Target, the lysozyme inhibitor LprI-like N-terminal domain-containing protein from Acinetobacter: MMKYLTNLIFYAFLSTSICSIAYAKCNQTDQLQTYSCMEQQLKTDKVKMNKIYQRIYQQYDAKNKALLEKAQKAWLSYRDAQCTELTGSLYYGAMGLASGFAHLDCEMNATQFRLKELTSLLEGQ

Starting antibody Fv, with heavy (HC) and light (LC) chains each numbered sequentially: VH: QITLKESGPTLVKPTQTLTLTCTFSGFSLSSSLVIISWIRQPPGKALEWLASIIFYGFNANNPSLKSRLTVTKDTSKNQVVLTMTNMDPVDTATYYCARLIYTSDGTPYMDVWGQGTLVTVSS VL: DIQMTQSPSSLSTSVGDRVTITCRASQGINNSLAWYQQKPGKAPKLLIYAASNLQSGVASRFSGSGSGTDFTFTISSLQPEDVATYFCQQLYKAPPTFGQGTKLEIK

Predicted complex (target, then binder):
């Protein structure tokens, strides 16, 4: 529900009442600085996600390793469909930086939510 | 100092694949805020954008050239590579790479161009 | 695709004259327009970006104005070294498209 509200709200993101948490943490006075901050945060979040995934993987038996791989592959496919294909189509051809912000926001939200899911699996150990 | 330079064959035969390399210095492609674009100019004709390294799931390639174009990067060599399949005499042009950046308002522009390389497609 | 139409296609004037070249977009492009100078055998040189911003190192006699669909490029006082072809380019929507060019000559 929150993920879908965030996506729906993203298309209305010219409204100041609806912002991603990552966008709010980054500098808003210069679009280039805000973009760079978000891009670096996404890179950091991806590294963190991969590290947590590997820690879980190391601890799981063969059956649960296979199930974890299946779940992660499905998530990667979803992320690409949502953030690359769907989001790209909605900004079809726009060359201004807004299309880049849309991609970053989508990937950051998806990655942050996946981090929460994987952290819960690791802590359940 | 920011520079770009195109390199590759100057003569290709019809149906062959063209591979051009843009070698750049003075900046990096670690951020999607900096983009390398390929543009061509047939002799005496208007400039035509071919492709850019940007990848947001948009058309990174000119749709009029469909799937003939591939752009890849090699960050270890500071290079961007254009591949164009099934070359034809009408593809004879000077090929440029250019850097695209943004204003603080998010407006794009191509601030630095390579010198260009003439590619002739002839049997 | 957004079509860019330049006028005139060629122009012959005297040193010191004011030169005006126009560019019309087939649809609104806000201020996402650039102007280039190109001399024979050379790459395009960026003069104006975002419709009105002078590129660093470009002479102050060059200027640009407009937004939406109608754009104007001006040389306030033509110099001999300004003999070139001038192009507009929209960067609002892919594919970024160029005008056909205006060939500028001195009488």
């Amino acid at each position: 529900m929150m993920k879908y509200l965030t996506n729906l709200i993203f298309y209305a993101f010219l409204s100041t009442s609806i912002c991603s948490i990552a966008y709010a943490k980054c500098n808003q006075t210069d679009q280039l600085q805000t973009y760079s901050c978000m891009e670096q945060q996404l890179k950091t979040d991806k590294v963190k996600m991969n590290k947590i995934y590997q820690r879980i993987y190391q601890q799981y038996d063969a059956k649960n390793k296979a199930l974890l791989e299946k779940a992660q592959k499905a998530w990667l496919s979803y992320r690409d469909a949502q953030c690359t294909e769907l989001t790209g189509s909605l900004y079809y051809g726009a060359m201004g930086l807004a299309s880049g912000f849309a991609h970053l926001d989508c990937e950051m939200n998806a990655t942050q939510f996946r981090l929460k899911e994987l952290t819960s699996l690791l802590e359940g150990q | 100092q920011i520079t770009l330079k195109e390199s590759g064959p100057t003569l290709v035969k019809p149906t062959q694949t063209l591979t051009l390399t843009c070698t750049f210095s003075g900046f990096s492609l670690s951020s999607s805020l900096v983009i390398i674009s390929w543009i061509r100019q047939p002799p005496g004709k208007a400039l035509e954008w071919l492709a850019s390294i940007i990848f947001y799931g948009f058309n990174a390639n000119n749709p009029s050239l469909k799937s003939r174009l591939t752009v890849t990067k090699d960050t270890s060599k500071n290079q961007v590579v254009l591949t164009m399949t099934n070359m034809d005499p009408v593809d004879t042009a000077t090929y440029y790479c250019a850097r695209l950046i943004y204003t603080s308002d998010g407006t794009p522009y191509m601030d630095v161009w390579g010198q260009g390389t003439l590619v002739t497609v002839s049997s | 695709d957004i079509q860019m139409t330049q006028s005139p296609s060629s122009l012959s004037t005297s040193v010191g004259d004011r030169v005006t070249i126009t560019c019309r977009a087939s649809q609104g492009i806000n201020n996402s327009l650039a102007w280039y100078q190109q001399k024979p055998g050379k790459a395009p040189k960026l003069l104006i970006y975002a419709a009105s911003n002078l590129q660093s190192g470009v002479a102050s006699r060059f200027s640009g104005s407009g937004s939406g669909t109608d754009f104007t490029f001006t040389i306030s006082s033509l110099q001999p070294e300004d003999v070139a072809t001038y192009f507009c380019q929209q960067l609002y929507k892919a594919p970024p498209t160029f005008g056909q060019g205006t060939k500028l000559e001195i009488k």

All structures and binding outcomes here are computed rather than measured.

## Variant 1: CDR-H3

The starting design is our first template. HC Y102 rests on target L97, while HC S104 grazes target D30, Q31 and L32. What does HC Y102I/S104W do?

Prediction: A large loss. The variant cannot be placed reliably on the target, so no contacts explain the result. The template stays.

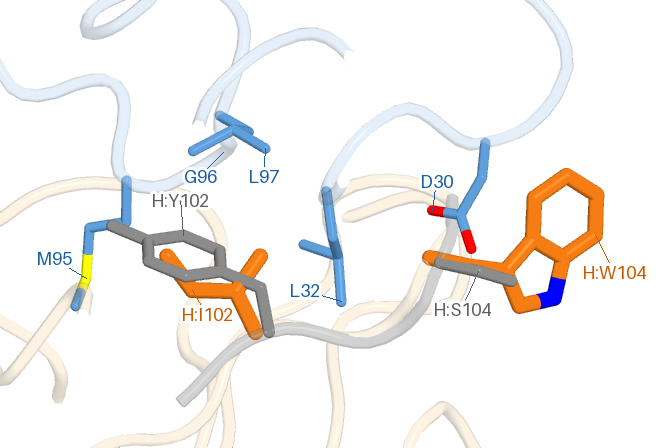
HC Y102I/S104W overlaid on the template's pose, with old side chains gray, new ones orange, and target D30, L32, M95, G96 and L97 blue. Only one of the repeated predictions is pictured each time, with dashes for its possible hydrogen bonds; the text counts only contacts that most of the models share.

## Variant 2: Both CDR3 loops

HC Y102 touches target L97, and LC P96 lies against target M95. How does HC Y102F with LC P96L fare?

Prediction: The pair is expected to hurt and is dropped. HC F102 meets target G96 and L97, and LC L96 still reaches M95. However, HC G106 loses its backbone hydrogen bond to target L97, and LC L91 leaves M95. Replacing a rigid proline may shift the loops, though neither change is isolated.

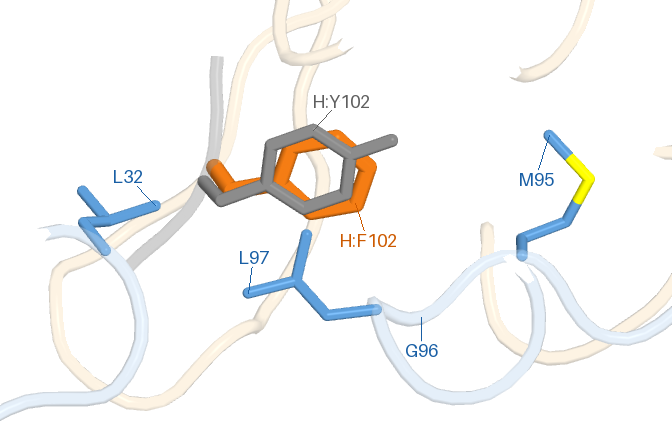
HC Y102F beside target L32, M95, G96 and L97.

## Variant 3: Larger polar residues

HC S32 hydrogen-bonds to target Y35 and E39. LC A94 contacts target G93, backbone bonded to backbone. What follows from HC S32R with LC A94N?

Prediction: Binding is expected to weaken, leaving the template unchanged. LC N94 adds a bond to the target Y92 backbone, but HC R32 finds no stable partner, and HC S30 and S31 lose their bonds to target K43 and E39. Arginine may be too long for this spot despite the nearby acid.

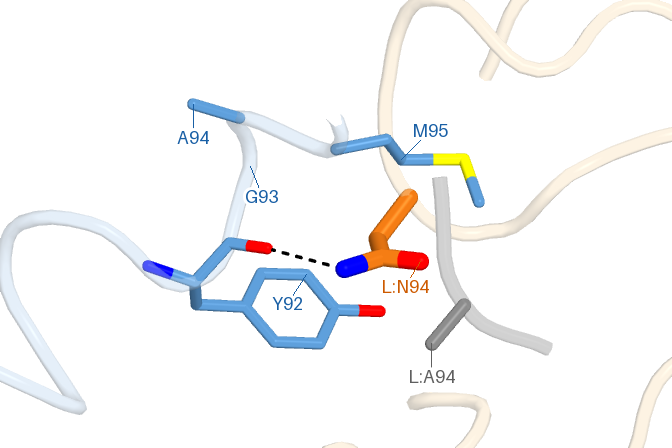
LC A94N beside target Y92, G93, A94 and M95.

## Variant 4: CDR-H2

HC Y56 sits against target G100 and H103, while HC A60 has no lasting contact. Does HC Y56W/A60K help or hurt?

Prediction: It is expected to help and becomes the template. HC W56 rests on target H103. HC K60 lies along target Y92 and hydrogen-bonds to the backbones of target Y92 and A94. Lysine can reach carbonyl oxygens that alanine cannot, which plausibly contributes, although the tryptophan may also matter.

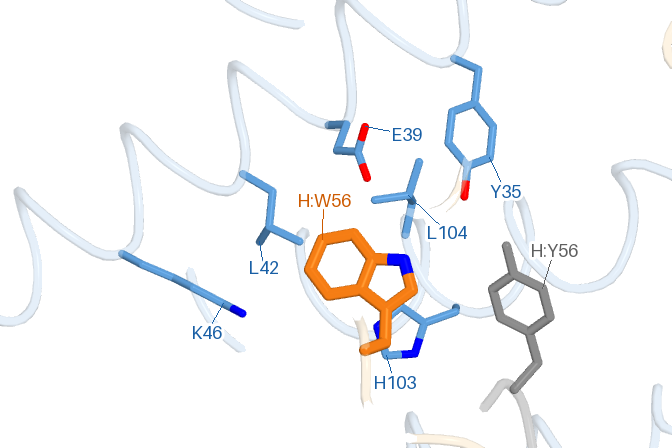
HC Y56W, with the old binder overlaid on the new pose, near target Y35, E39, L42, K46, H103 and L104.

## Variant 5: Hydrophobic replacements

HC S32 still bonds to target Y35 and E39, and HC T103 only brushes target L32. What happens with HC S32I/T103W?

Prediction: This is expected to be a much weaker binder and is set aside. HC I32 keeps a backbone bond to target E39 but cannot make serine's side-chain bonds, and HC S31 also loses E39. HC W103 still only brushes target L32. Polar contacts seem to be surrendered for little useful packing.

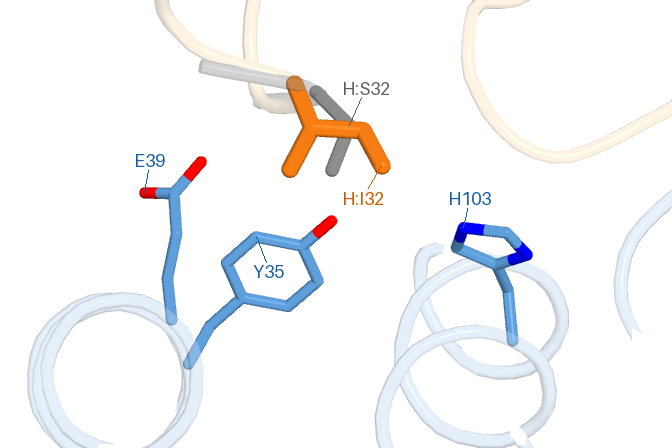
HC S32I near target Y35, E39 and H103.

## Variant 6: Along CDR-H2

HC W56 contacts target H103, HC F58 covers target T84 and G88, and HC K60 bonds to the backbones of target Y92 and A94. Where does HC W56Y/F58L/K60Q lead?

Prediction: To a loss, so the template holds. HC Y56 gains a bond to target E39, but HC L58 reaches only G88, and HC Q60 touches target Y92 without the backbone bonds. The smaller side chains probably cover this surface less well.

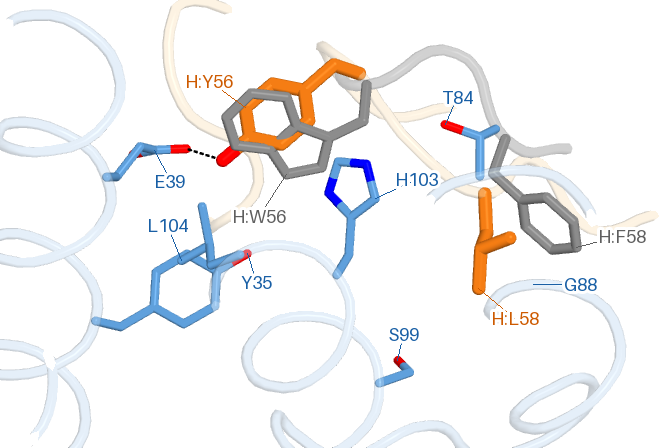
HC W56Y/F58L among target Y35, E39, T84, G88, S99, H103 and L104.

## Variant 7: Two leucines

With HC W56 on target H103 and HC K60 bonded to the target backbone, what should we expect from HC W56L/K60L?

Prediction: The changes are expected to hurt badly, and neither is kept. No dependable pose emerges, so the cause is uncertain. Leucine does lack both tryptophan's broad ring and lysine's hydrogen-bonding tip.

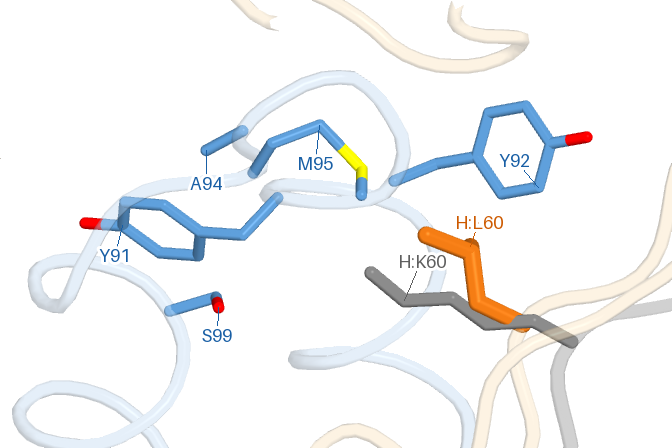
HC K60L near target Y91, Y92, A94, M95 and S99.

## Variant 8: Aromatic exchanges

HC I54 has no consistent partner, HC F55 grazes target K43, and HC Y102 lies on target G96 and L97. How does HC I54Y/F55H/Y102F compare?

Prediction: It is expected to be a stronger binder and takes over as the template. HC Y54 touches target M95 and bonds to its backbone, HC H55 makes no stable contact, and HC F102 preserves the earlier packing. HC W56 now also meets target Y35 and L97 and bonds to S99. These additions may outweigh the bonds that HC S31 and the HC S32 backbone lose to target E39, but no single change can be credited.

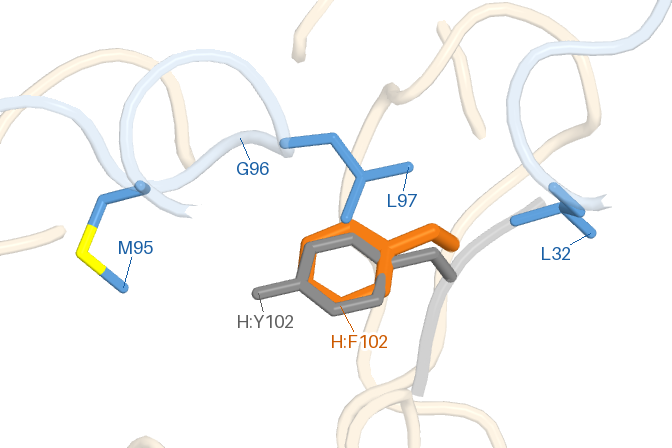
HC Y102F with target L32, M95, G96 and L97.

## Variant 9: Smaller side chains

HC I35 makes no lasting target contact, while LC K93 leans on target G93. What comes of HC I35G with LC K93T?

Prediction: A gain, and both changes enter the template. LC T93 hydrogen-bonds to the target G93 backbone, a job suited to a short hydroxyl side chain. HC H55 now engages target Y35 and E39, while HC S32 loses its bonds to them. HC G35 has no stable target contact, so any contribution is probably indirect.

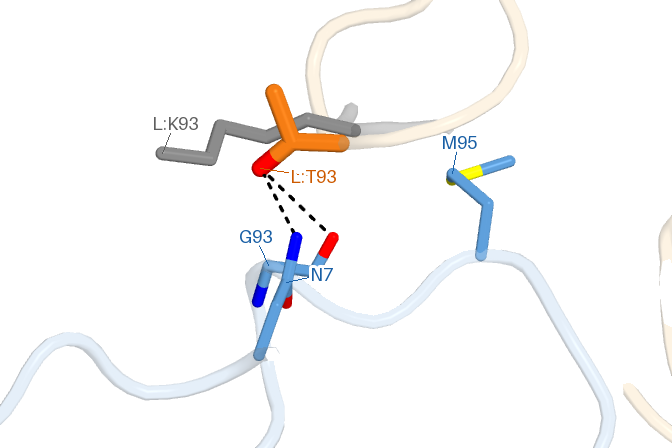
LC K93T near target N7, G93 and M95.

## Variant 10: Two hydroxyls

HC Y54 bonds to the target M95 backbone. HC S104 touches target D30 and shares a backbone bond with Q31. What is the effect of HC Y54F/S104K?

Prediction: Weaker binding is expected, so the template remains. HC K104 retains serine's contacts, whereas HC F54 no longer holds the target. The missing tyrosine hydroxyl is the likelier cause, though lysine may have its own cost.

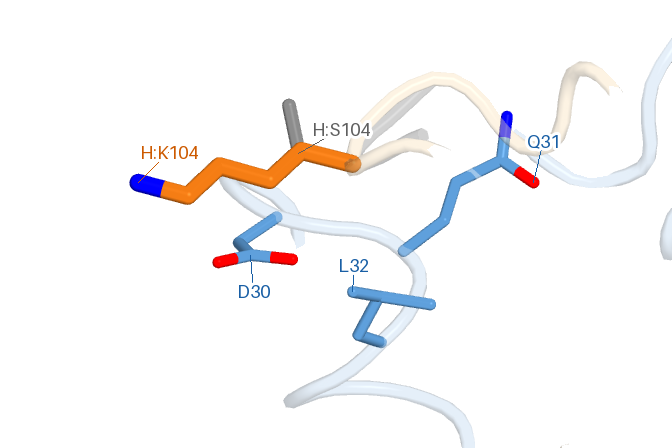
HC S104K beside target D30, Q31 and L32.

## Variant 11: More polar residues

HC W56 spans target Y35, L97, S99, G100 and H103, while HC F102 covers target G96 and L97. How does binding respond to HC W56T/F102H?

Prediction: A large predicted loss rules this variant out. HC H102 keeps the same partners, but HC T56 scarcely reaches target H103. HC Y54 and H55 also lose their hydrogen bonds. Removing the broad ring probably leaves a gap and unsettles its neighbours.

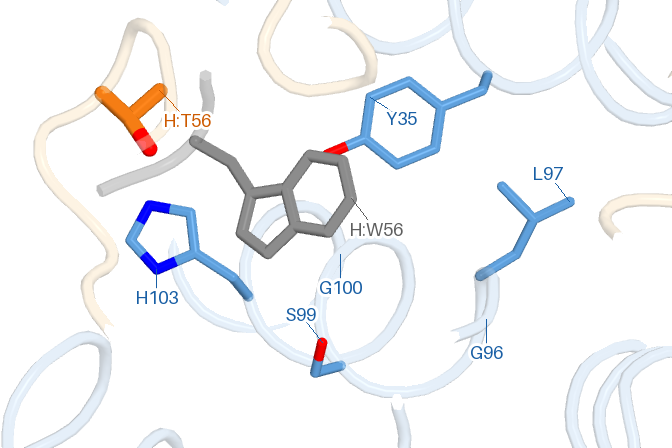
HC W56T among target Y35, G96, L97, S99, G100 and H103.

## Variant 12: CDR-H1 and CDR-H3

HC L33 nestles among target L32, Y35 and L97, and HC S104 contacts target D30 and Q31. Would HC L33M/S104F help or hurt?

Prediction: It is expected to hurt and is not adopted. HC M33 loses target L97, while HC F104 keeps the backbone bond to target Q31 but leaves D30. Branched leucine may fit this hydrophobic patch better than flexible methionine, though either change could be responsible.

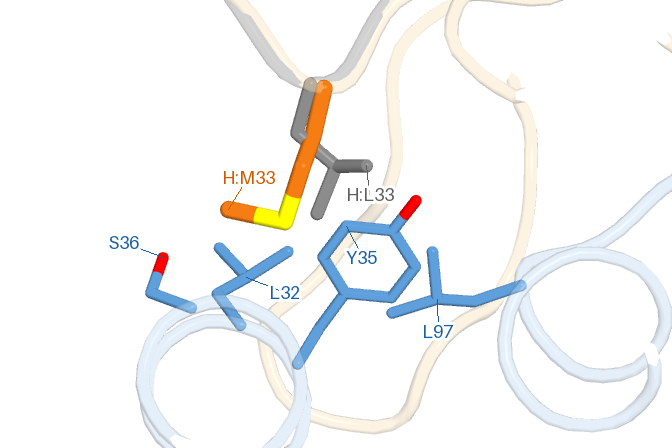
HC L33M near target L32, Y35, S36 and L97.

## Variant 13: Size and charge

HC L33 bridges target L32, Y35 and L97, while HC H55 rests on target Y35 and bonds to E39. What about HC L33V/H55E?

Prediction: The template stands, as this is expected to be a weaker binder. HC V33 falls short of target L97. HC E55 bonds to target Y35 but puts a negative charge beside E39. Reduced packing and repulsion may both contribute.

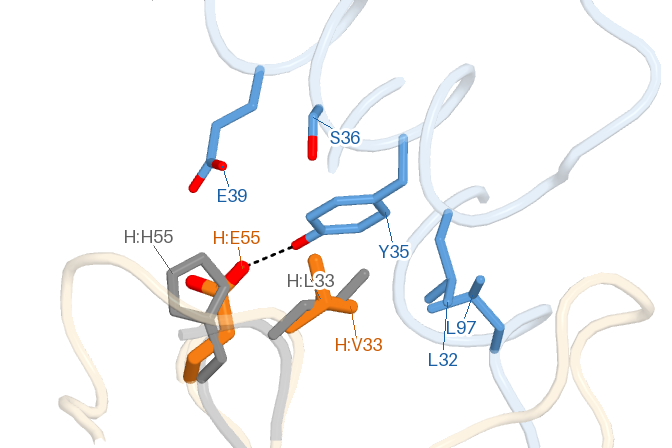
HC L33V/H55E beside target L32, Y35, S36, E39 and L97.

## Variant 14: CDR-H2 and CDR-L3

HC Y54 bonds to the target M95 backbone, HC H55 engages target Y35 and E39, and LC Y92 skims target G93 and M95. How does HC Y54M/H55R with LC Y92M turn out?

Prediction: A large loss, and the changes are discarded. HC R55 forms a salt bridge with target E39, and LC M92 makes a backbone bond to target M95. Yet HC M54 loses tyrosine's bond, and HC W56 trades target L97, S99 and G100 for E39 and L42. The new contacts apparently cannot repay that rearrangement.

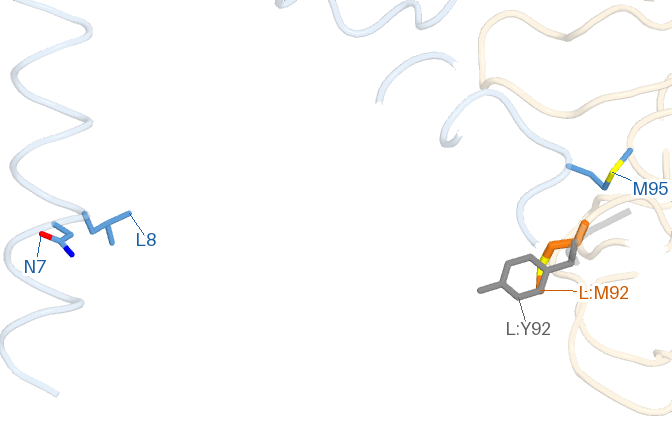
LC Y92M near target N7, L8 and M95.

## What this target wants

The best design is variant 9, carrying HC I35G/I54Y/F55H/Y56W/A60K/Y102F and LC K93T. Its interface is confidently modelled, and it is expected to be a much stronger binder than the start.

Final sequence: VH: QITLKESGPTLVKPTQTLTLTCTFSGFSLSSSLVGISWIRQPPGKALEWLASIYHWGFNKNNPSLKSRLTVTKDTSKNQVVLTMTNMDPVDTATYYCARLIFTSDGTPYMDVWGQGTLVTVSS VL: DIQMTQSPSSLSTSVGDRVTITCRASQGINNSLAWYQQKPGKAPKLLIYAASNLQSGVASRFSGSGSGTDFTFTISSLQPEDVATYFCQQLYTAPPTFGQGTKLEIK

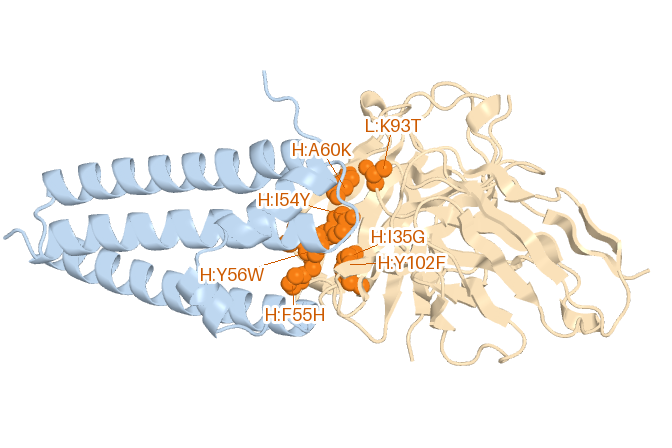
The final complex, with the target pale blue, the binder pale orange and side chains that differ from the start as orange spheres.

The predictions favor an aromatic CDR-H2 against the target's helices: HC W56 spanning target Y35, L97 and H103, HC F58 over target T84, T87 and G88, and HC H55 bonded to target E39. They also favor hydrogen-bond donors for the target backbone from Y91 to M95, supplied by HC Y54, HC K60 and LC T93. Hydrophobic packing completes the site, with HC L33 and F102 on target L97, and HC P108 and LC A94 and P96 on target M95.

Because changes always come in groups, each preference is an inference. The predictions argue against shrinking HC W56, removing the donors at HC 54 and 60, replacing HC L33 with residues that miss target L97, or placing an acid beside target E39. They favor preserving this fit over adding a salt bridge that comes with its disruption.